Design review of a minibinder against the transcriptional regulator YjiE

The target was this sequence from YjiE, an HTH-type transcriptional regulator of Pseudomonadota: MNFSWLDDFLALDSTGNFSRAAEMRHMTQPAFGRRIKSLEEWIGTELFDRSTHPIRLTVAGEWFRTTATELLEQIAKVPGEARRIAQATSSSLPFAATHALSFTFLPGWLQKFDALTTGGT

The starting design was an 89-residue minibinder: SNEEHLFLLKDKNGRVLLPVRVTEDTPDEEVVRRMVKQARLVADRVDGDATYKYQEGRFTLTARLYRDSKGNVWLDITLNGKPYRFRVN

Structure prediction before any mutation:
């Protein structure tokens, strides 16, 4: 499971530059800029202070970086942890681990995605 | 298996300098190529010495991104026991 908006956020934070971030994300600068704007609209506040060079984070952006980085690291480990647990046991533990992942990520992700697609402002 | 791995080399302030995504099936040389490409995009933001270690799945990775006294920016990688070194600026 990929969160492309997290990858977009990290690209801009790491480079401080829309053009280089767009290159890192393999897209045009206008397309990348729209994706960042959409992320900020979804969150409900600006994450980047565009008045500086390099571009800096707002206070909300600083919090988002810490939170999003921790979540992304946890998510990246999940398939490997589930497989390791399954290989260490022969029974229902793999199902329980998979089930917990589904409830933790899928319901929340679906709710956020539905809100974005239905235009909930 | 296409298990995803995410490398997050951070500077001292917690900024992720290298957010590199690969899969379990990505060949080692392609992993290195991706890390070098990303490092070149952030080389002007490297003002100190950042190190990273990762050990999950088939990957054993140590990476170091730093600026020397002459202003050259280096990426040192050890991936699965094999060392690599690149100037990225």
């Amino acid at each position: 499971m990929n969160f492309s908006w997290l990858d977009d956020f990290l690209a801009l934070d790491s480079t401080g530059n829309f053009s280089r971030a767009a290159e890192m994300r393999h897209m045009t600068q206008p397309a990348f800029g729209r994706r960042i704007k959409s992320l900020e609209e979804w969150i409900g506040t600006e994450l980047f202070d565009r008045s500086t060079h390099p571009i800096r984070l707002t206070v909300a952006g600083e919090w988002f970086r810490t939170t999003a980085t921790e979540l992304l690291e946890q998510i990246a480990k999940v398939p490997g942890e589930a497989r390791r647990i399954a290989q260490a046991t022969s029974s229902s533990l793999p199902f329980a681990a998979t089930h917990a992942l589904s409830f933790t990520f899928l319901p929340g992700w679906l709710q956020k995605f539905d809100a974005l697609t239905t235009g909930g402002t | 298996s296409n298990e995803e791995h995410l490398f997050l080399l951070k500077d001292k302030n917690g900024r992720v300098l290298l957010p590199v995504r690969v899969t379990e099936d990505t060949p080692d040389e392609e992993v290195v190529r991706r890390m070098v490409k990303q490092a070149r995009l952030v080389a002007d933001r490297v003002d100190g010495d950042a190190t990273y270690k990762y050990q999950e799945g088939r990957f054993t990775l140590t990476a170091r991104l730093y600026r020397d006294s002459k202003g050259n920016v280096w990426l040192d990688i050890t991936l699965n026991g094999k060392p690599y070194r690149f100037r990225v600026n």

The site was mostly helical. The binder's first helix lay against target S14, T15, R20, E23 and M24, while its first two strands and nearby loops reached target D7, L10, D13, L72 and E73. Below, target residues are marked as such, and all others belong to the binder. Structures and effects on binding alike were computed from a predicted interface, not measured. Each trial was built on and compared with the best design so far, called the working design.

The first trial made two substitutions, K37M and L41E, and the predicted verdict was strongly destabilizing for binding. K37 had grazed target H26, and L41 had packed on target E23 and M24. The variant could not be placed reliably on the target. A carboxylate at position 41 would plausibly suit neither the acidic nor the nonpolar neighbor, although K37M may have contributed.

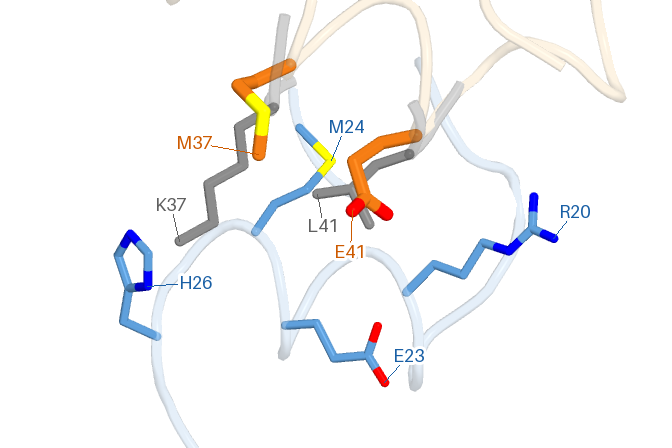
L41E and K37M near target R20, E23, M24 and H26, with old side chains gray, new ones orange and target residues blue, as in all the close-ups. Throughout, dashed lines are the polar contacts of just the one model drawn; a bond that most other predictions lack is treated as absent in the text.

What E4Q and L17F did in trial 2 was reduce predicted binding. E4 had only brushed target M1, N2 and A76, and L17 had brushed target S14. No dependable bound arrangement emerged, and such light contacts did not explain why.

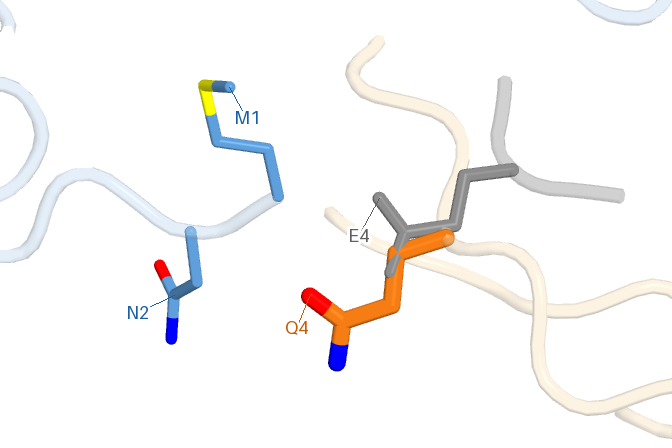
E4Q beside target M1 and N2.

In trial 3, P19S and V42E greatly weakened the modelled interaction. P19, in the second strand, had packed on target L10 and M24, and V42, in the first helix, on target S14 and T15. The binder's position became uncertain. Both substitutions put polar groups where compact nonpolar side chains had rested, so either could have been responsible.

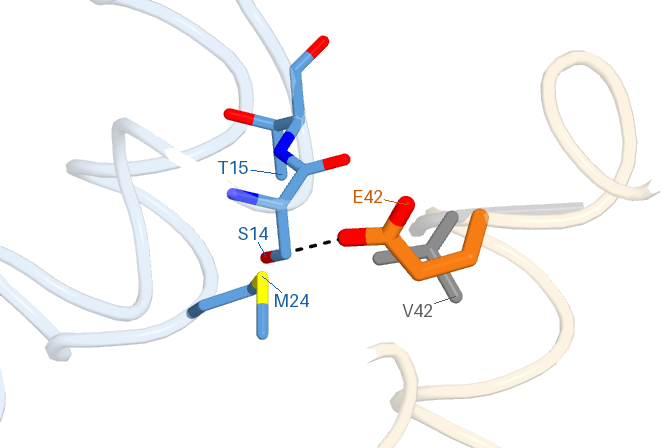
V42E with target S14, T15 and M24.

Trial 4 evaluated V31I and K37H, which helped predicted binding and were carried forward. Position 31 had no consistent target contact with either side chain. At position 37, the lysine's faint contact with target H26 gave way to an equally faint one between histidine and target E23. These contacts did not account for the gain.

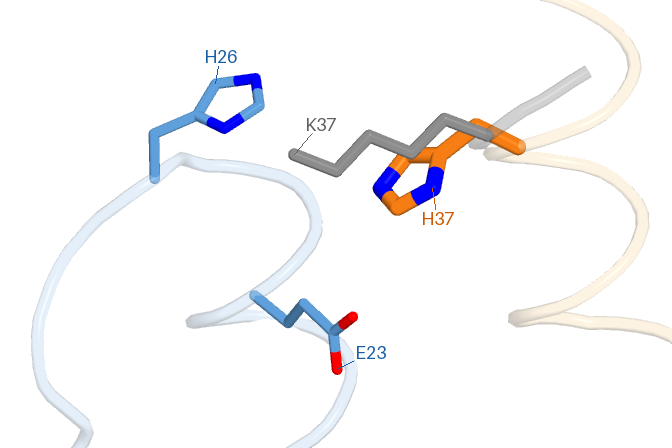
K37H near target E23 and H26.

With N2E and V16Y in trial 5, engagement with the target was predicted to be impaired. Position 2 stayed clear of the interface. V16, in a loop, had packed on target L10, and tyrosine kept that contact while reaching target R65 and T69. P19 gained target S14, but L8 lost target E73. The bulky ring may have shifted the neighboring strands, so that its extra contacts brought no net benefit.

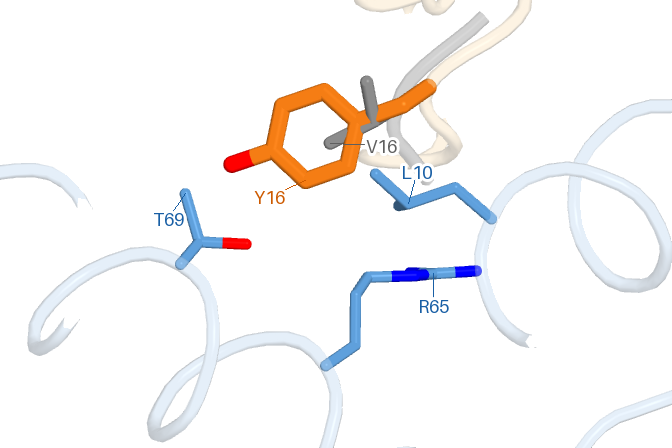
V16Y among target L10, R65 and T69.

In computed binding, trial 6, L41F with F59Y, was a large step backward. Position 59 made no lasting target contact before or after. F41 kept the leucine's packing on target E23 and M24 and added packing and a backbone hydrogen bond to target R20. The backbone of R40 also bonded to that arginine, but D44 lost its salt bridge to it. Trading away this charge pair may have been costly.

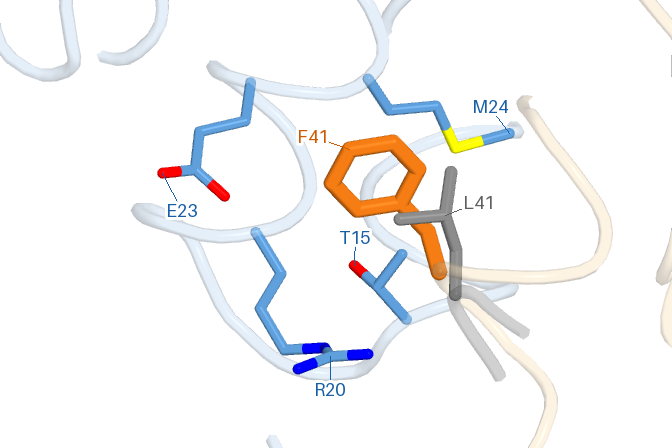
L41F with target T15, R20, E23 and M24.

Trial 7 paired H37E with L41F, and the predicted verdict was destabilizing. E37 lost the histidine's light touch on target E23, as might be expected between like charges. F41 still packed on target E23 and M24, but Q38 lost target M24. Phenylalanine had now twice coincided with the loss of a neighbor's contact, suggesting that it crowded this face of the helix.

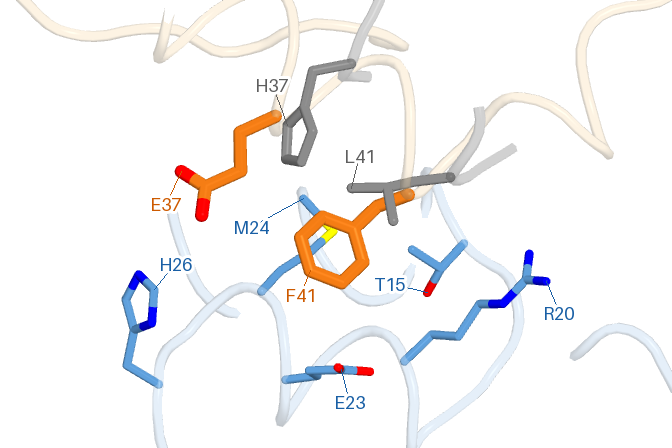
L41F and H37E with target T15, R20, E23, M24 and H26.

Together, N13S and D44M reduced predicted binding in trial 8. The backbone hydrogen bond from N13 to target R65 faded to a marginal contact with serine. M44 packed on target R20 but could not replace the aspartate's salt bridge. R21 picked up packing on target N2, which apparently did not make up for the lost polar interactions.

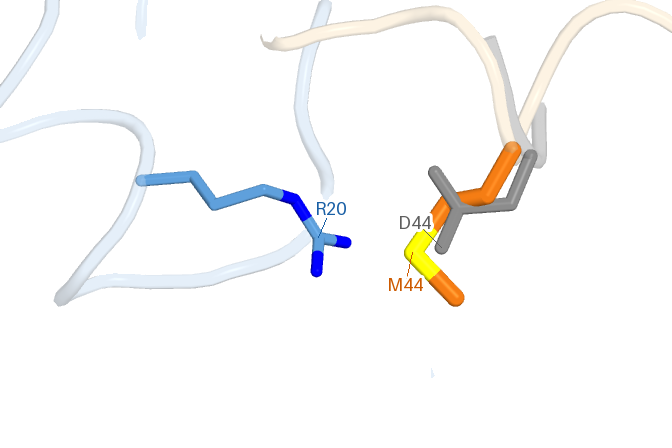
D44M beside target R20.

Trial 9 introduced Q38N and K82R, which strengthened the modelled interaction and joined the working design. Position 82 had no stable contact with the target. N38 packed on target M24 as glutamine had, while H37 gained packing on target H26 and R15 no longer sat close to the like charge of target R65. The shorter amide may have let the helix settle better, though it was not tested alone.

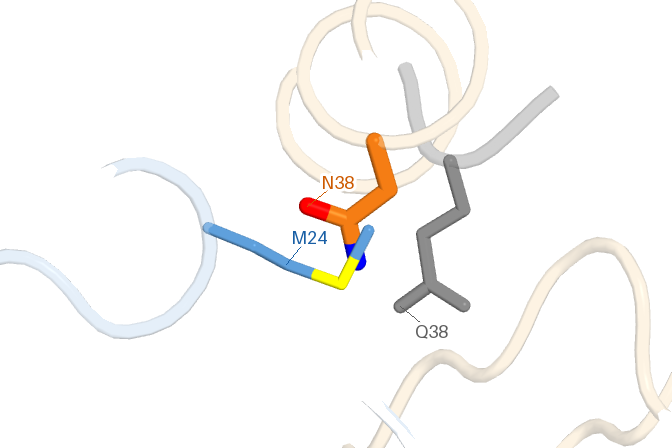
Q38N against target M24.

Trial 10 evaluated V16A and Y52L, which neither helped nor hurt predicted binding appreciably and were not kept. Position 52 remained out of contact. Alanine gave up the valine's packing on target L10, only skimming it and target S14. R15 exchanged packing on target D13 for a salt bridge and a hydrogen bond to its backbone, and K10 formed a salt bridge with target E73. The valine's packing therefore seemed replaceable.

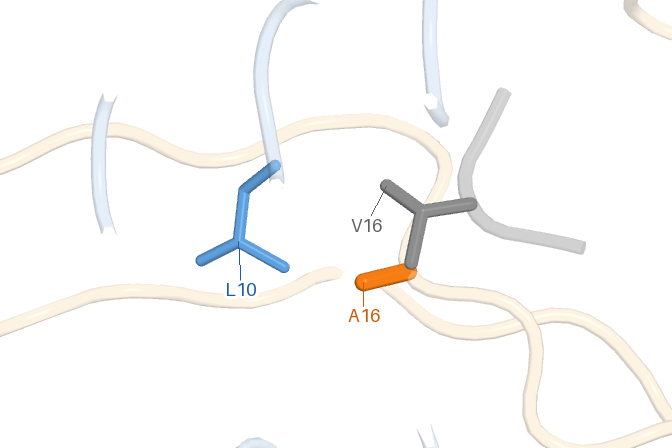
V16A beside target L10.

When the binder took on N38E and V42N in trial 11, its predicted engagement was severely impaired. N38 had rested on target M24 and V42 on target S14 and T15, but the variant had no trustworthy placement. This second polar replacement of V42 suggested a need for a nonpolar side chain there, although a new charge beside target M24 could also have hurt.

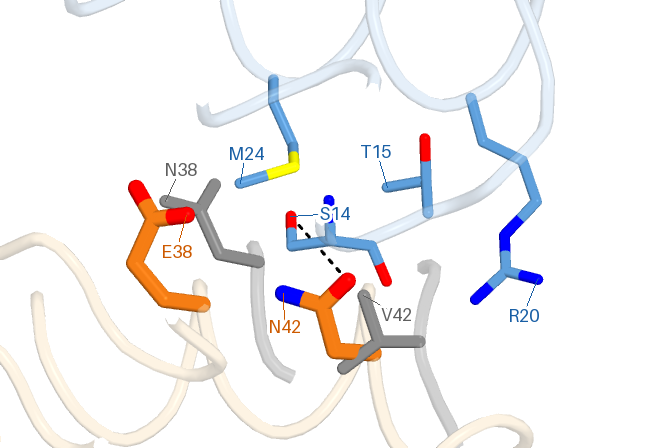
V42N and N38E with target S14, T15, R20 and M24.

Trial 12, N38Q with L41W, fell far behind the working design in predicted binding. N38 had packed on target M24, and L41 on target R20, E23 and M24. Again the complex could not be modelled with confidence. Both side chains grew, one helical turn apart, and may have been too much to fit around the same methionine.

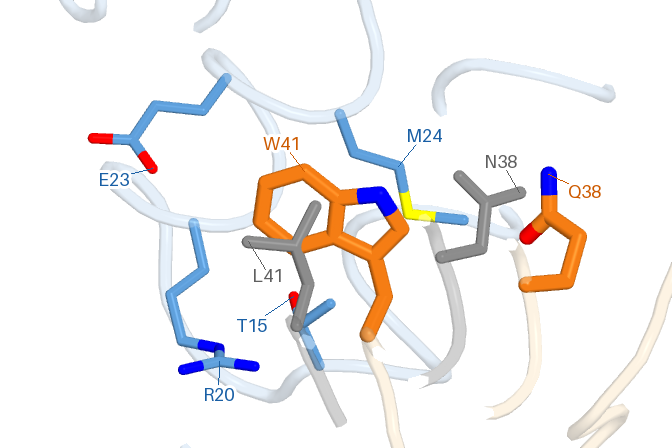
L41W and N38Q with target T15, R20, E23 and M24.

For P19M and H37K in trial 13, the computed verdict was destabilizing. Methionine left the proline's place on target L10 and S14 and packed on target D7. H37 had packed on target H26 and hydrogen-bonded to the backbone of target E23, whereas lysine merely grazed both. L8 gained target L72 and K10 paired with target E73, but R15 again approached the positive charge of target R65. Both flexible replacements seemed to fit less snugly than the rings had.

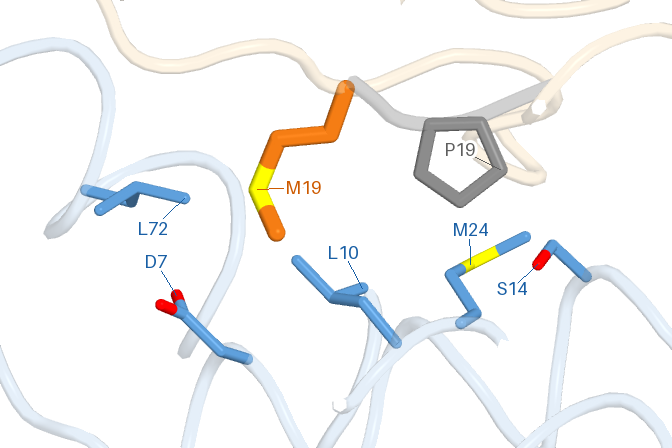
P19M with target D7, L10, S14, M24 and L72.

What R21N and N38F did in trial 14 was sharply reduce predicted binding. R21 had packed on target D7 and formed a salt bridge with it, while the neutral asparagine offered only a hydrogen bond. F38 stayed on target M24, but H37 lost target H26. A new hydrogen bond from E4 to the backbone of target M1 and a salt bridge from K10 to target E73 did not compensate.

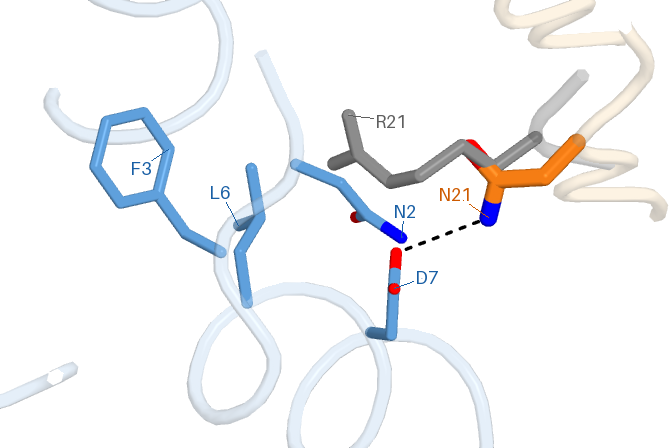
R21N with target N2, F3, L6 and D7.

In trial 15, L17S and N38F weakened the modelled interaction. Position 17 only brushed target S14 with either side chain. F38 again packed on target M24, and H37 again lost target H26, although R15 gained packing on target R65 and R45 on target G16. The smaller drop than in trial 14, which shared N38F, hinted that losing R21 had added to the damage there.

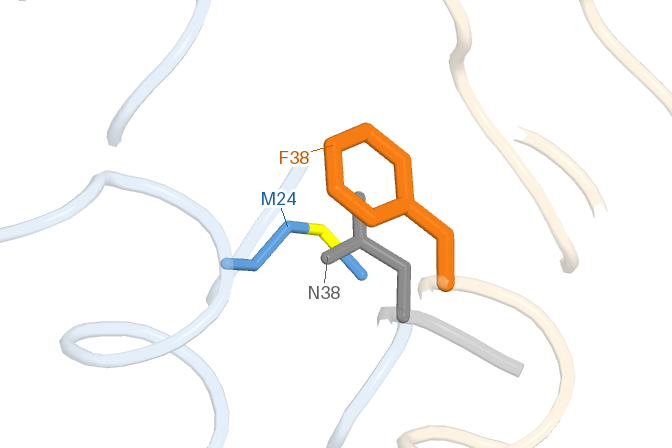
N38F against target M24.

Trial 16 evaluated L6I and N38Q, which hurt predicted binding badly. L6 had no persistent contact in the working design, and isoleucine just reached target L72 and A76. Q38 remained on target M24. H37 lost target H26, and R45 lost a hydrogen bond to the backbone of target D13. Meanwhile K10 and R15 gained salt bridges to target E73 and D13, respectively, and R15 packed on target S14. This mixed exchange did not clearly explain so large a drop.

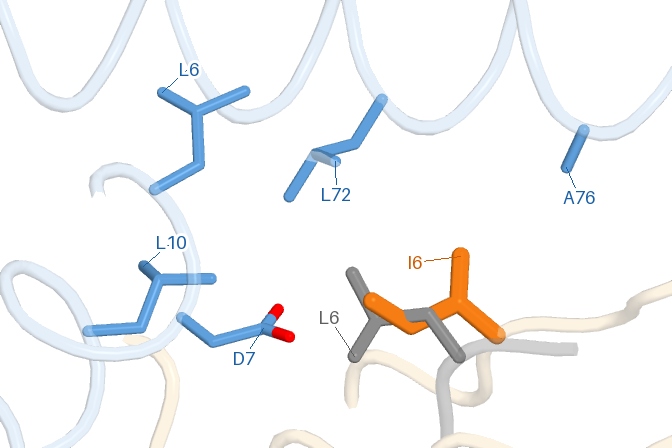
L6I with target L6, D7, L10, L72 and A76.

With P19I and N38Q in trial 17, engagement was expected to be impaired. Isoleucine made only glancing contact with target L10 and L72, where proline had packed on target L10 and S14. Q38 kept target M24, and H37 once more lost target H26. L6 gained target A76, and the same K10 and R15 salt bridges appeared. Nonpolar character alone seemed insufficient at position 19.

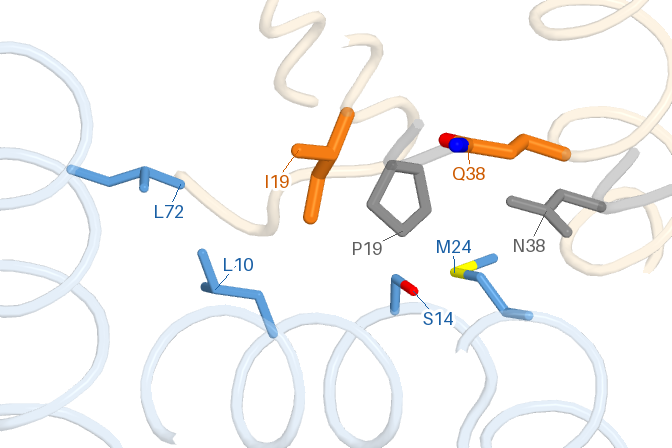
P19I and N38Q with target L10, S14, M24 and L72.

In predicted binding, trial 18, L17F with P19F, was a step back from the working design. Position 17 still only skimmed target S14. F19 gave up the proline's contact with target S14 but spread across target D7, L10, A11 and M24. K10 paired with target E73, while R15 lost packing on target D13 and H37 lost target H26. The larger ring may have covered more surface at the expense of the fit nearby.

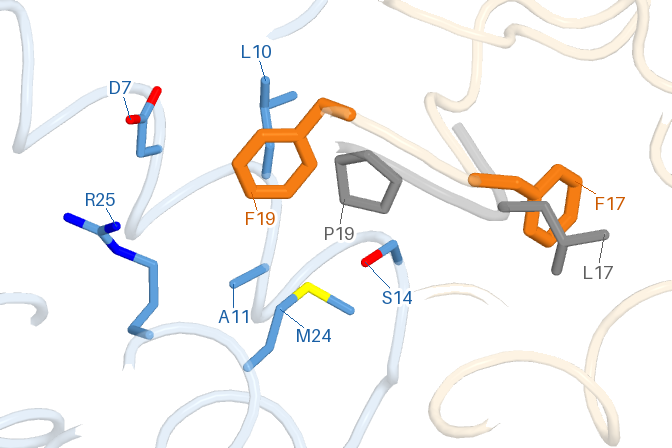
P19F and L17F with target D7, L10, A11, S14, M24 and R25.

Trial 19 made V16S and E24D, and the predicted verdict was stabilizing, so both were kept. Position 24 had no sustained target contact. Serine left the valine's place on target L10 and packed on target D13, hydrogen-bonding to it through both backbone and side chain. R15 lost its packing on that aspartate, but the backbone of G14 bonded to target R65, and L6 and L8 took up packing on target L10. A small hydrogen-bond donor probably suited this loop, as alanine had been tolerated and the far larger tyrosine had fared worse.

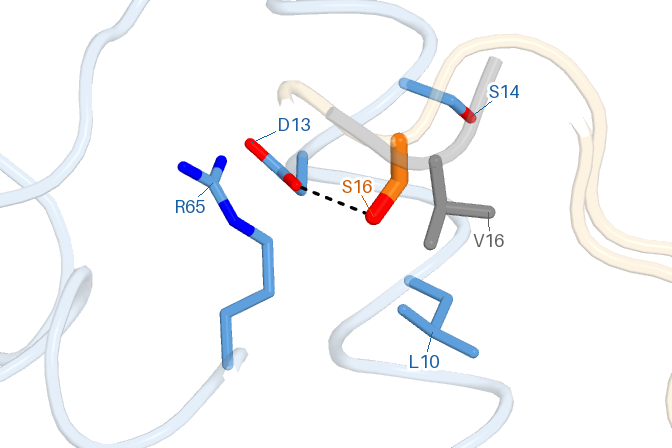
V16S with target L10, D13, S14 and R65.

That design was the best overall, with a confidently modelled interface and predicted binding far better than the start. It carried V16S, E24D, V31I, K37H, Q38N and K82R: SNEEHLFLLKDKNGRSLLPVRVTDDTPDEEIVRRMVHNARLVADRVDGDATYKYQEGRFTLTARLYRDSKGNVWLDITLNGRPYRFRVN

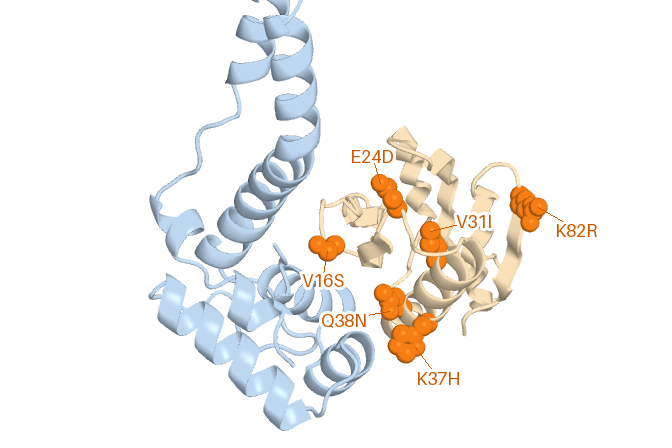
The final complex, with the target pale blue, the binder pale orange and side chains that differ from the start as orange spheres.

Because substitutions always came in pairs, preferences at single positions remained inferences. Along the first helix, the predictions favored histidine at 37 against target H26, a short neutral amide at 38 on target M24, leucine at 41 on target E23 and M24, and a small nonpolar valine at 42 on target S14 and T15. They favored keeping the charge pairs of D44 with target R20 and R21 with target D7. R45, never varied, hydrogen-bonded to the backbone of target D13, S14 and T15. In the loop and strands, they favored serine at 16 for target D13 and a compact proline at 19 on target L10, S14 and M24, with L6 and L8 also covering target L10.

The predictions disfavored designs with aromatic side chains at 16, 19, 38 or 41, acidic ones at 37, 38, 41 or 42, or any tested replacement of L17, P19 or V42. Regaining the salt bridge from K10 to target E73 never came with an improvement. Overall, they favored modest side chains that fitted closely and preserved their neighbors' contacts over larger ones that touched more of the target.